# Reshaping a minibinder against a putative pterin-4-alpha-carbinolamine dehydratase

The starting design is a 64-residue minibinder with four helices, and its target is a putative pterin-4-alpha-carbinolamine dehydratase from Psychroserpens. Every structure and binding outcome here is a computed prediction, not a laboratory measurement.

Target sequence: MGLLTDENIEKRLLRFPDWEHRNNTLYAEFEFDNFKDCFSAMSRIAFECEAQGHHPDWTNVYNMLKISLSTHDENGVTEKDFKLADAIEAIVEVEE

Starting binder: QEEELSAEQLKALEPVLFPNGKIKFDKEALKKAVDTPEFQEMLKEIFGEKEGKVVHAILKLYVQ

Here is the predicted structure of the unmutated complex.
Amino acid sequence: MGLLTDENIEKRLLRFPDWEHRNNTLYAEFEFDNFKDCFSAMSRIAFECEAQGHHPDWTNVYNMLKISLSTHDENGVTEKDFKLADAIEAIVEVEE
Amino acid sequence: QEEELSAEQLKALEPVLFPNGKIKFDKEALKKAVDTPEFQEMLKEIFGEKEGKVVHAILKLYVQ
């Protein structure tokens, strides 16, 4: 429960090669073929965020989606962030 | 005549329209995409025909 150690984060990131531990967050960038595909992915991710009750800090620029995951109440990375990252990976893979 | 959204429909739309409580979509990119047939078909695929039309109308108003 609660905040993960840097060692634990790095160990788990071995299964998330597109993600990095940056500024006390899990960070990834995803590039889609066009804005429509990016919007579609964001929409599906948004439904999952609502289901999990956990939300990223993210930005869309044209066909690019930049995602930072953290647990604000813990001021860092927790298991909730990895759970959401796993779901995001699954959604992005289908949209690709 | 405008269609009144149910509580269930509104709940389904909130994560898309206000991701993380704020709109984070590239407004200029959305403005260029929103009227294309491909974008409208994508909305129907994600939200269904009825709700997809509602989302489309909301997004068109947002980019005006």

The binder's first three helices gather around a target helix that displays Phe35, Phe39 and Phe47. The loop after binder helix 1 runs beside target residues Trp58 to Tyr62, most of which belong to a strand. Each variant is built on the best design so far, called the template, and compared with it. All substitutions are in the binder.

## The loop and its flanking helices

The first variant is Asp26→Ser/Ile46→Gln. In the loop, Asp26 hydrogen-bonds to target Asn60 and the backbone of Tyr62, and touches Val61. Ile46, in helix 3, rests on target Ser40, Ser43 and Phe47.

The prediction classes this pair as affinity-reducing, and the template is kept. The variant cannot be placed reliably on the target. Serine may be too short to replace aspartate, or glutamine too polar for the target's aromatic ring.

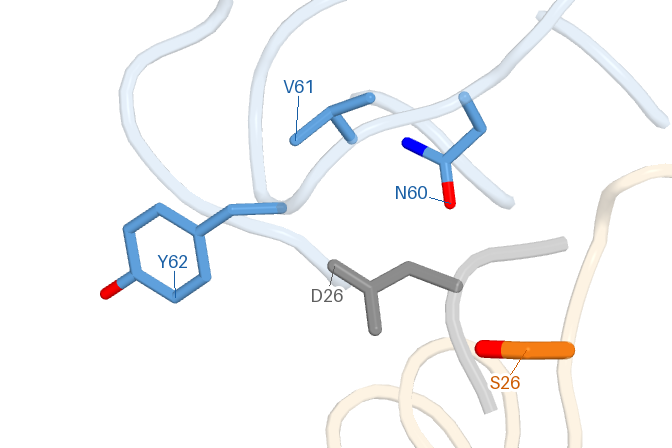
Asp26→Ser is overlaid on the template's pose near target Asn60, Val61 and Tyr62, with the old side chain gray, the new one orange and target residues blue. The close-ups each come from a single predicted structure, whose polar contacts are dashed; a bond that most other predictions lack is treated as absent in the text.

Pro19→Ala changes a loop residue that leans on target Trp58. It is flagged as probably neutral for predicted affinity and is not adopted. Ala19 makes no lasting target contact, while binder Ile23 picks up target Met42. The proline's contact seems either minor or easily offset.

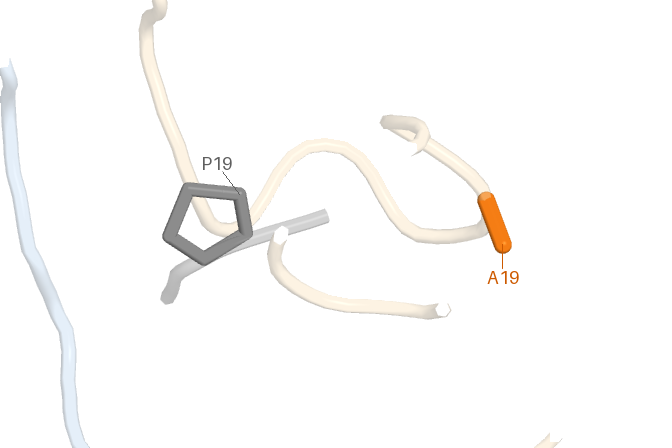
Pro19→Ala is shown with the template overlaid on the new pose and no target residue near enough to draw.

Val16→Ile/Phe25→Leu alters two hydrophobic residues. Val16, in helix 1, touches target Phe39 and Phe47, and the loop's Phe25 touches target Phe39 and Met42.

The predicted effect is stronger binding, and both substitutions enter the template. Ile16 now meets target Phe39, Ser43 and Ala46. Leu25 keeps the ring's partners and adds target Phe35 and Asn60, while binder Lys22 reaches target Asp57. Branched aliphatic chains may fit this surface more closely, though neither substitution can be credited alone.

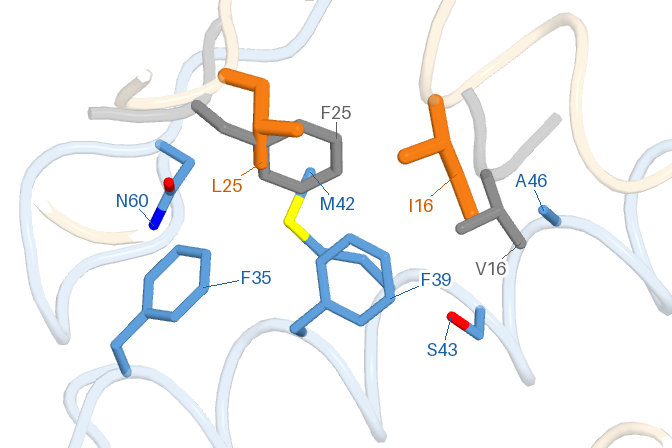
Val16→Ile/Phe25→Leu is shown among target Phe35, Phe39, Met42, Ser43, Ala46 and Asn60, with the template overlaid on the new pose.

Leu25→Lys replaces the leucine lying among target Phe35, Phe39, Met42 and Asn60. With lysine, the binder is predicted to hold the target far less tightly, so leucine stays. No dependable bound structure emerges. Burying a charge among nonpolar side chains costs it favorable interactions with water, which probably explains the loss.

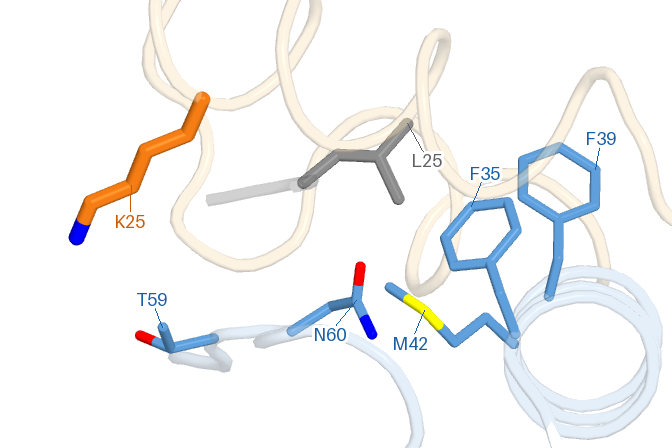
Leu25→Lys is overlaid on the template's pose beside target Phe35, Phe39, Met42, Thr59 and Asn60.

Lys24→Val changes a residue that, in the current template, touches target Thr59 and forms backbone-to-backbone hydrogen bonds with target Trp58 and Asn60. Binding is expected to stay about level, and the template keeps lysine. Of those contacts, Val24 retains only the Asn60 bond, while binder Ile16 gains target Met42. Position 24 may work mainly through its backbone, which either residue can supply.

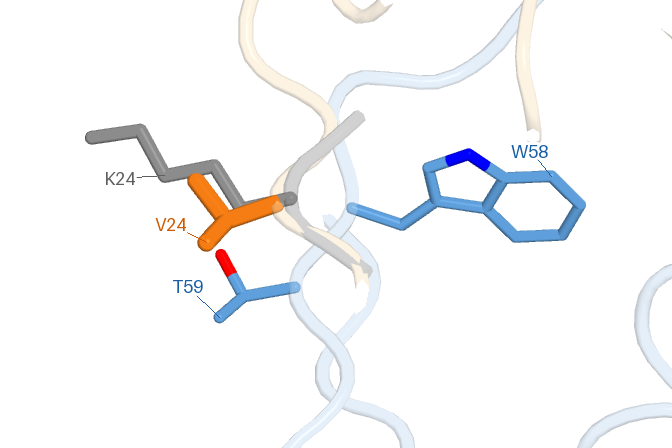
Lys24→Val is shown beside target Trp58 and Thr59.

## Helix 3 and the loop against the target helix

Ile46→Val removes one carbon from the side chain resting on target Ser40, Ser43 and Phe47. Incorporating it is predicted to boost affinity, and it is carried forward. Val46 keeps target Ser40 and Phe47 and trades Ser43 for Arg44. A smaller branched group may let the two helices settle together while still covering the aromatic ring.

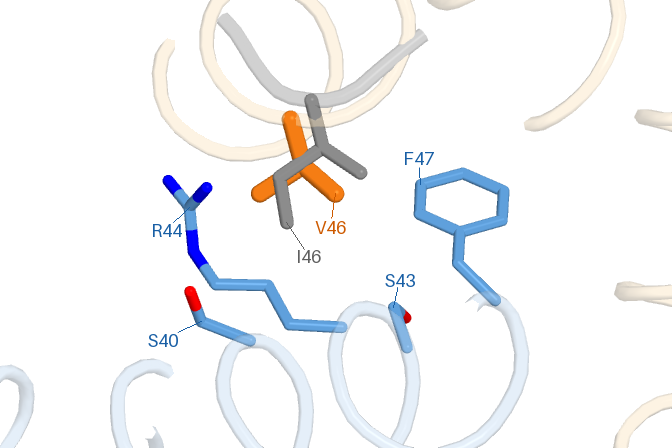
Ile46→Val is shown against target Ser40, Ser43, Arg44 and Phe47.

Glu38→Lys/Val46→Leu changes that valine, with its three target neighbors, and a helix 3 glutamate lying against target Lys36. The computed classification is strongly affinity-reducing, and the pair is dropped. No reliable pose is available to inspect. Lys38 could repel the target's lysine, and leucine could be the wrong shape for position 46, but their effects cannot be separated.

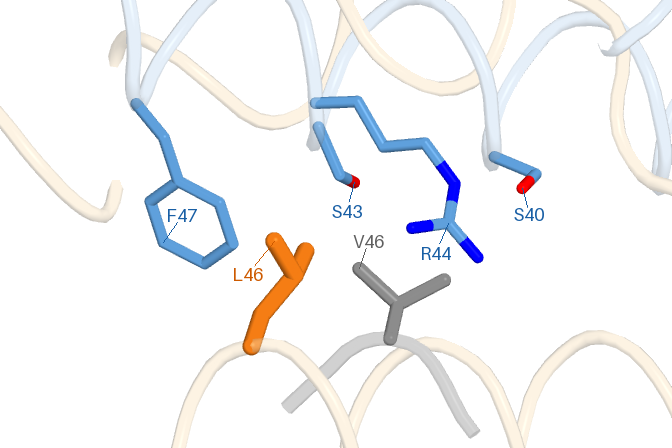
Val46→Leu is overlaid on the template's pose near target Ser40, Ser43, Arg44 and Phe47.

Leu25→Met/Leu43→Met exchanges two leucines. Leu25 touches target Phe35, Phe39, Met42 and Asn60, whereas Leu43, in helix 3, only grazes target Phe39.

The prediction flags an affinity loss, so both leucines remain. Met25 holds only target Phe39, which Met43 still just brushes. Binder Met42 loses that ring, and binder Ala12 gains target Glu50. The thinner packing suggests that flexible, unbranched methionine fills the space at position 25 less well, although Met43 may contribute too.

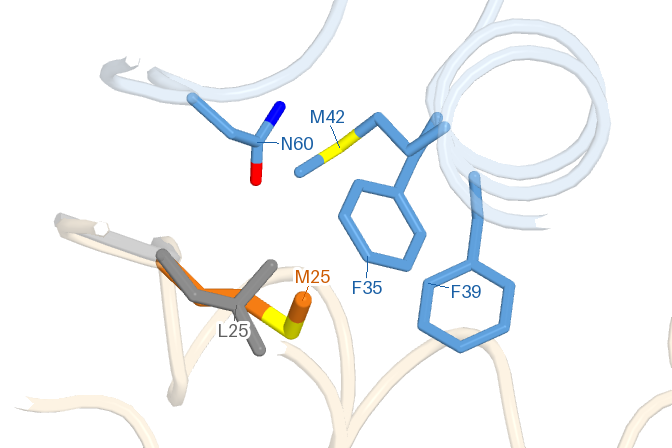
Leu25→Met is shown among target Phe35, Phe39, Met42 and Asn60.

## Helices 1 and 2 and neighboring contacts

Pro15→Phe changes a helix 1 residue with no consistent target contact. Its likely effect, as modelled, is stronger binding, and Phe15 joins the template. The ring lies against target His55, Pro56 and Trp58. Elsewhere, binder Lys22 loses a backbone hydrogen bond with target Trp58, and binder Leu25 loses contact with target Asn60. Reaching a further patch of target surface plausibly outweighs these losses, and removing proline may also ease the helix.

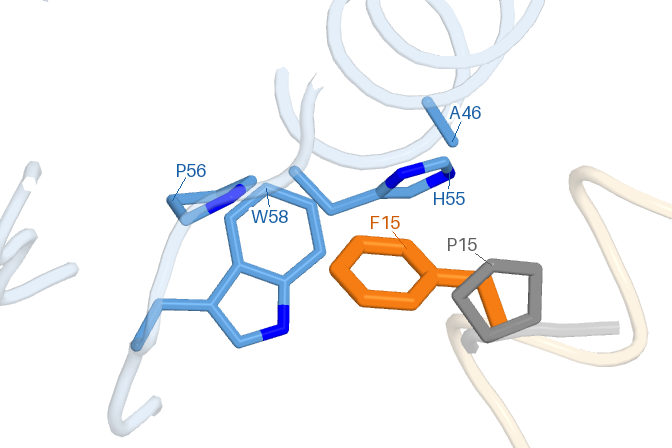
Pro15→Phe is shown near target Ala46, His55, Pro56 and Trp58.

Leu30→Tyr alters a helix 2 residue that sits on target Phe35. With tyrosine, the modelled binder appears to bind less tightly, and the template is unchanged. Tyr30 touches both target Phe35 and Phe39, but binder Leu25 loses those same rings, and binder Lys24 loses its backbone bond to target Asn60. The bulky side chain seems to gain its contact by displacing the loop.

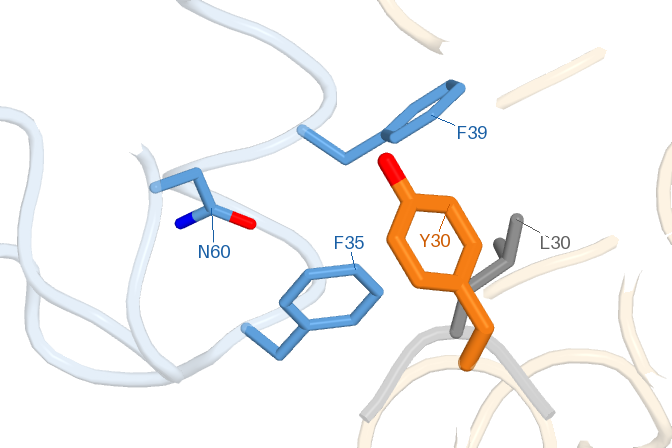
Leu30→Tyr is shown with target Phe35, Phe39 and Asn60.

Ala12→Ser/Phe47→Leu spans helices 1 and 3. Ala12 touches target Ala46 and Phe47, while the binder's own Phe47 touches target Ser43 and Phe47.

Binding is expected to fall sharply relative to the template, and neither substitution is kept. Ser12 retains alanine's contacts and adds a hydrogen bond to the backbone of target Ala46, while Leu47 keeps only target Phe47. Binder Lys22 regains its backbone bond with target Trp58, but binder Met42 and Val46 lose target Phe39 and Phe47, respectively. The added hydrogen bonds apparently cannot repay looser packing along helix 3, though either substitution could be responsible.

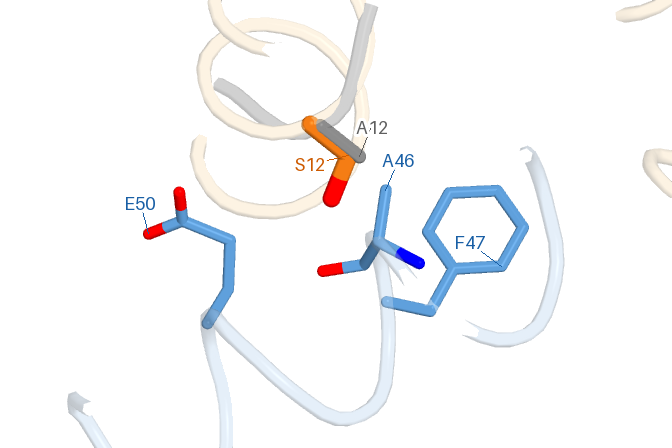
Ala12→Ser is shown beside target Ala46, Phe47 and Glu50.

## Along the target's strand and loops

Asp26→Thr/Phe47→Val pairs a loop substitution with another at the binder ring facing target Ser43 and Phe47. Asp26 hydrogen-bonds to target Asn60 and the Tyr62 backbone, and touches Val61.

Incorporating both is predicted to reduce affinity greatly, so the template stands. The variant has no trustworthy bound arrangement. Threonine may not reproduce aspartate's hydrogen bonding, and valine covers much less surface than phenylalanine. Each position has now appeared in two unfavorable pairs, which suggests, without proving, that both matter.

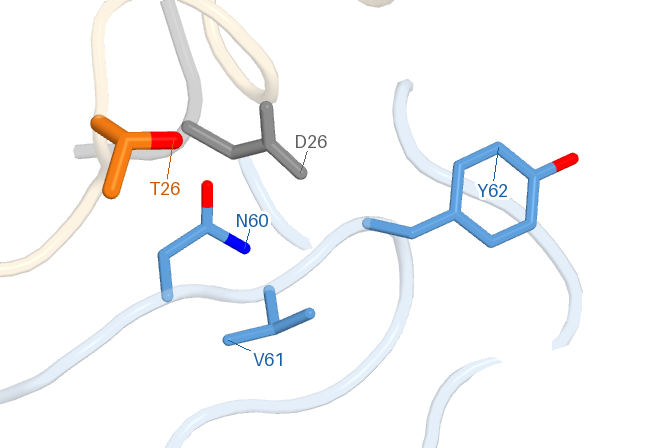
Asp26→Thr is overlaid on the template's pose beside target Asn60, Val61 and Tyr62.

Phe15→Gln/Ile23→Val changes the ring on target His55, Pro56 and Trp58, along with a loop isoleucine that also touches Trp58. The pair is classed as about neutral for predicted affinity and is not adopted.

Gln15 still touches target His55 and hydrogen-bonds to target Glu50 and the Ala46 backbone, while Val23 stays on target Trp58. Binder Ile16 gains target Met42, binder Leu25 regains target Asn60, and binder Lys22 bonds to the backbone of target Trp58. These gains may offset the lost aromatic packing, so position 15 does not seem to require a ring.

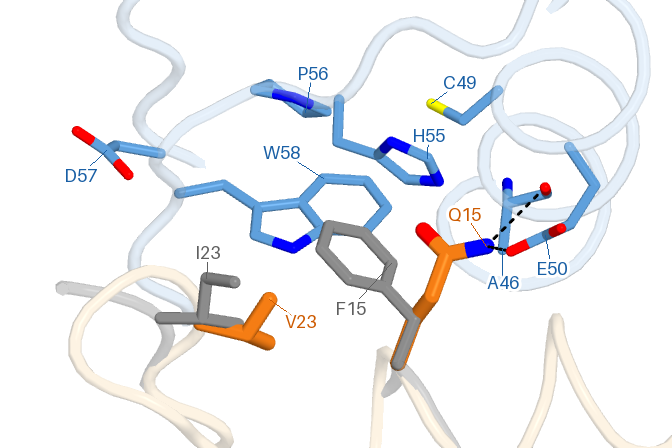
Phe15→Gln/Ile23→Val is shown with target residues including Ala46, Glu50, His55, Pro56 and Trp58.

Phe15→Tyr adds a hydroxyl to the same ring on target His55, Pro56 and Trp58. The prediction flags little or no change in affinity, and phenylalanine stays. Tyr15 keeps all three partners and hydrogen-bonds to the backbone of target Pro56. That bond may merely replace one the hydroxyl would make with water.

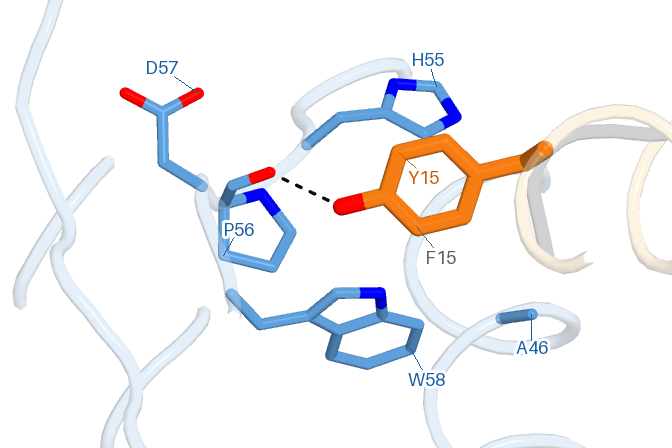
Phe15→Tyr is shown near target Ala46, His55, Pro56, Asp57 and Trp58.

## Around target Phe35

Leu30→Val shortens the helix 2 side chain resting on target Phe35. The expected effect is stronger binding, and valine enters the template. Val30 still touches that ring, and binder Leu25 recovers target Asn60. Read alongside the tyrosine variant, this suggests that a compact residue here leaves the loop room to seat itself.

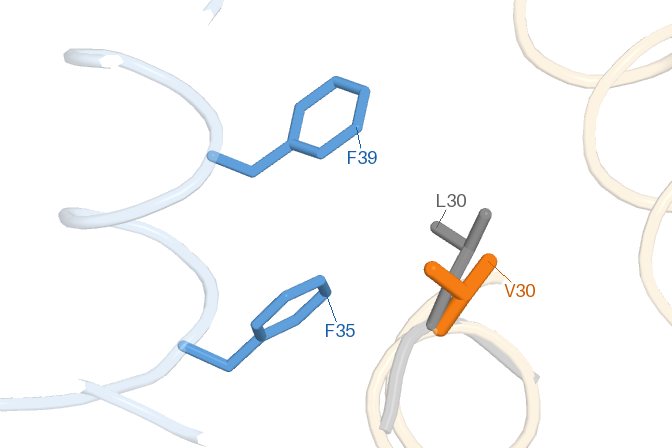
Leu30→Val is shown beside target Phe35 and Phe39.

Phe39→Ser changes the binder's helix 3 ring that lies against target Phe35, Lys36 and Phe39. With serine, the binder is predicted to bind far less tightly, and phenylalanine is retained. The variant's position on the target is uncertain. A small polar side chain probably leaves a gap in the aromatic cluster shared by the two proteins.

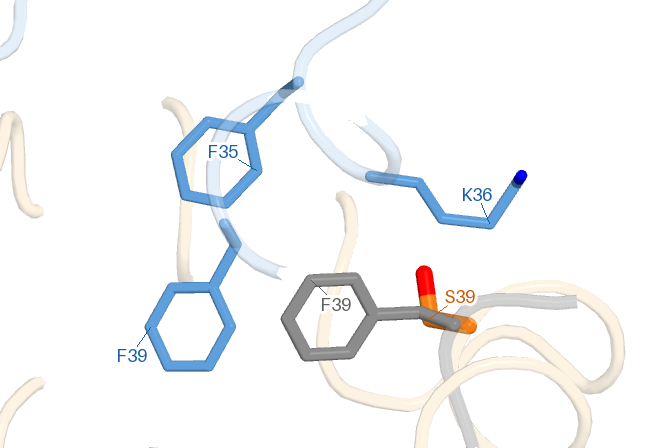
Binder Phe39→Ser is overlaid on the template's pose near target Phe35, Lys36 and Phe39.

## The whole interface

The best design carries Pro15→Phe/Val16→Ile/Phe25→Leu/Leu30→Val/Ile46→Val. It is predicted to bind far better than the starting design, and its interface is modelled with confidence.

Final binder: QEEELSAEQLKALEFILFPNGKIKLDKEAVKKAVDTPEFQEMLKEVFGEKEGKVVHAILKLYVQ

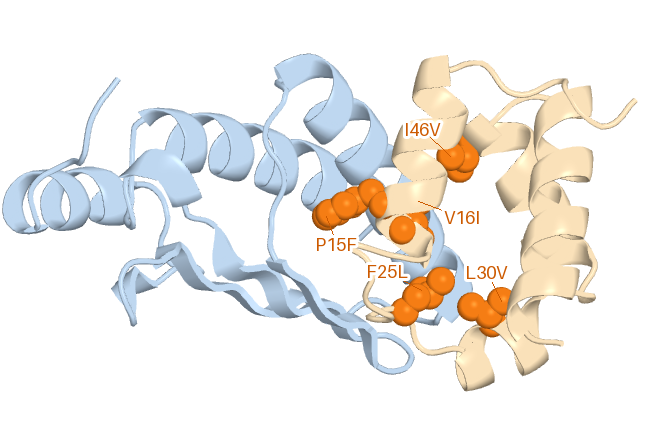
The final complex is shown with the target pale blue, the binder pale orange and the side chains that differ from the start as orange spheres.

The predictions favor a binder that covers target Phe35, Phe39 and Phe47 with closely fitted nonpolar side chains. On the binder, that means phenylalanine at 39, compact valines at 30 and 46, and leucine at 25 together with isoleucine at 16. Position 15 benefits from a side chain that reaches target His55: phenylalanine and tyrosine serve about equally, and glutamine may too.

Along the target strand, the favored design keeps backbone hydrogen bonds from binder positions 24 and 26 to target Asn60, while positions 19 and 24 tolerate the substitutions tried. Binder Asp26, Glu38 and Phe47 seem worth preserving, although they are changed only in pairs. The predictions disfavor lysine at 25, a bulky ring at 30 and a small polar residue at 39, and an added hydrogen bond does not by itself ensure better predicted binding.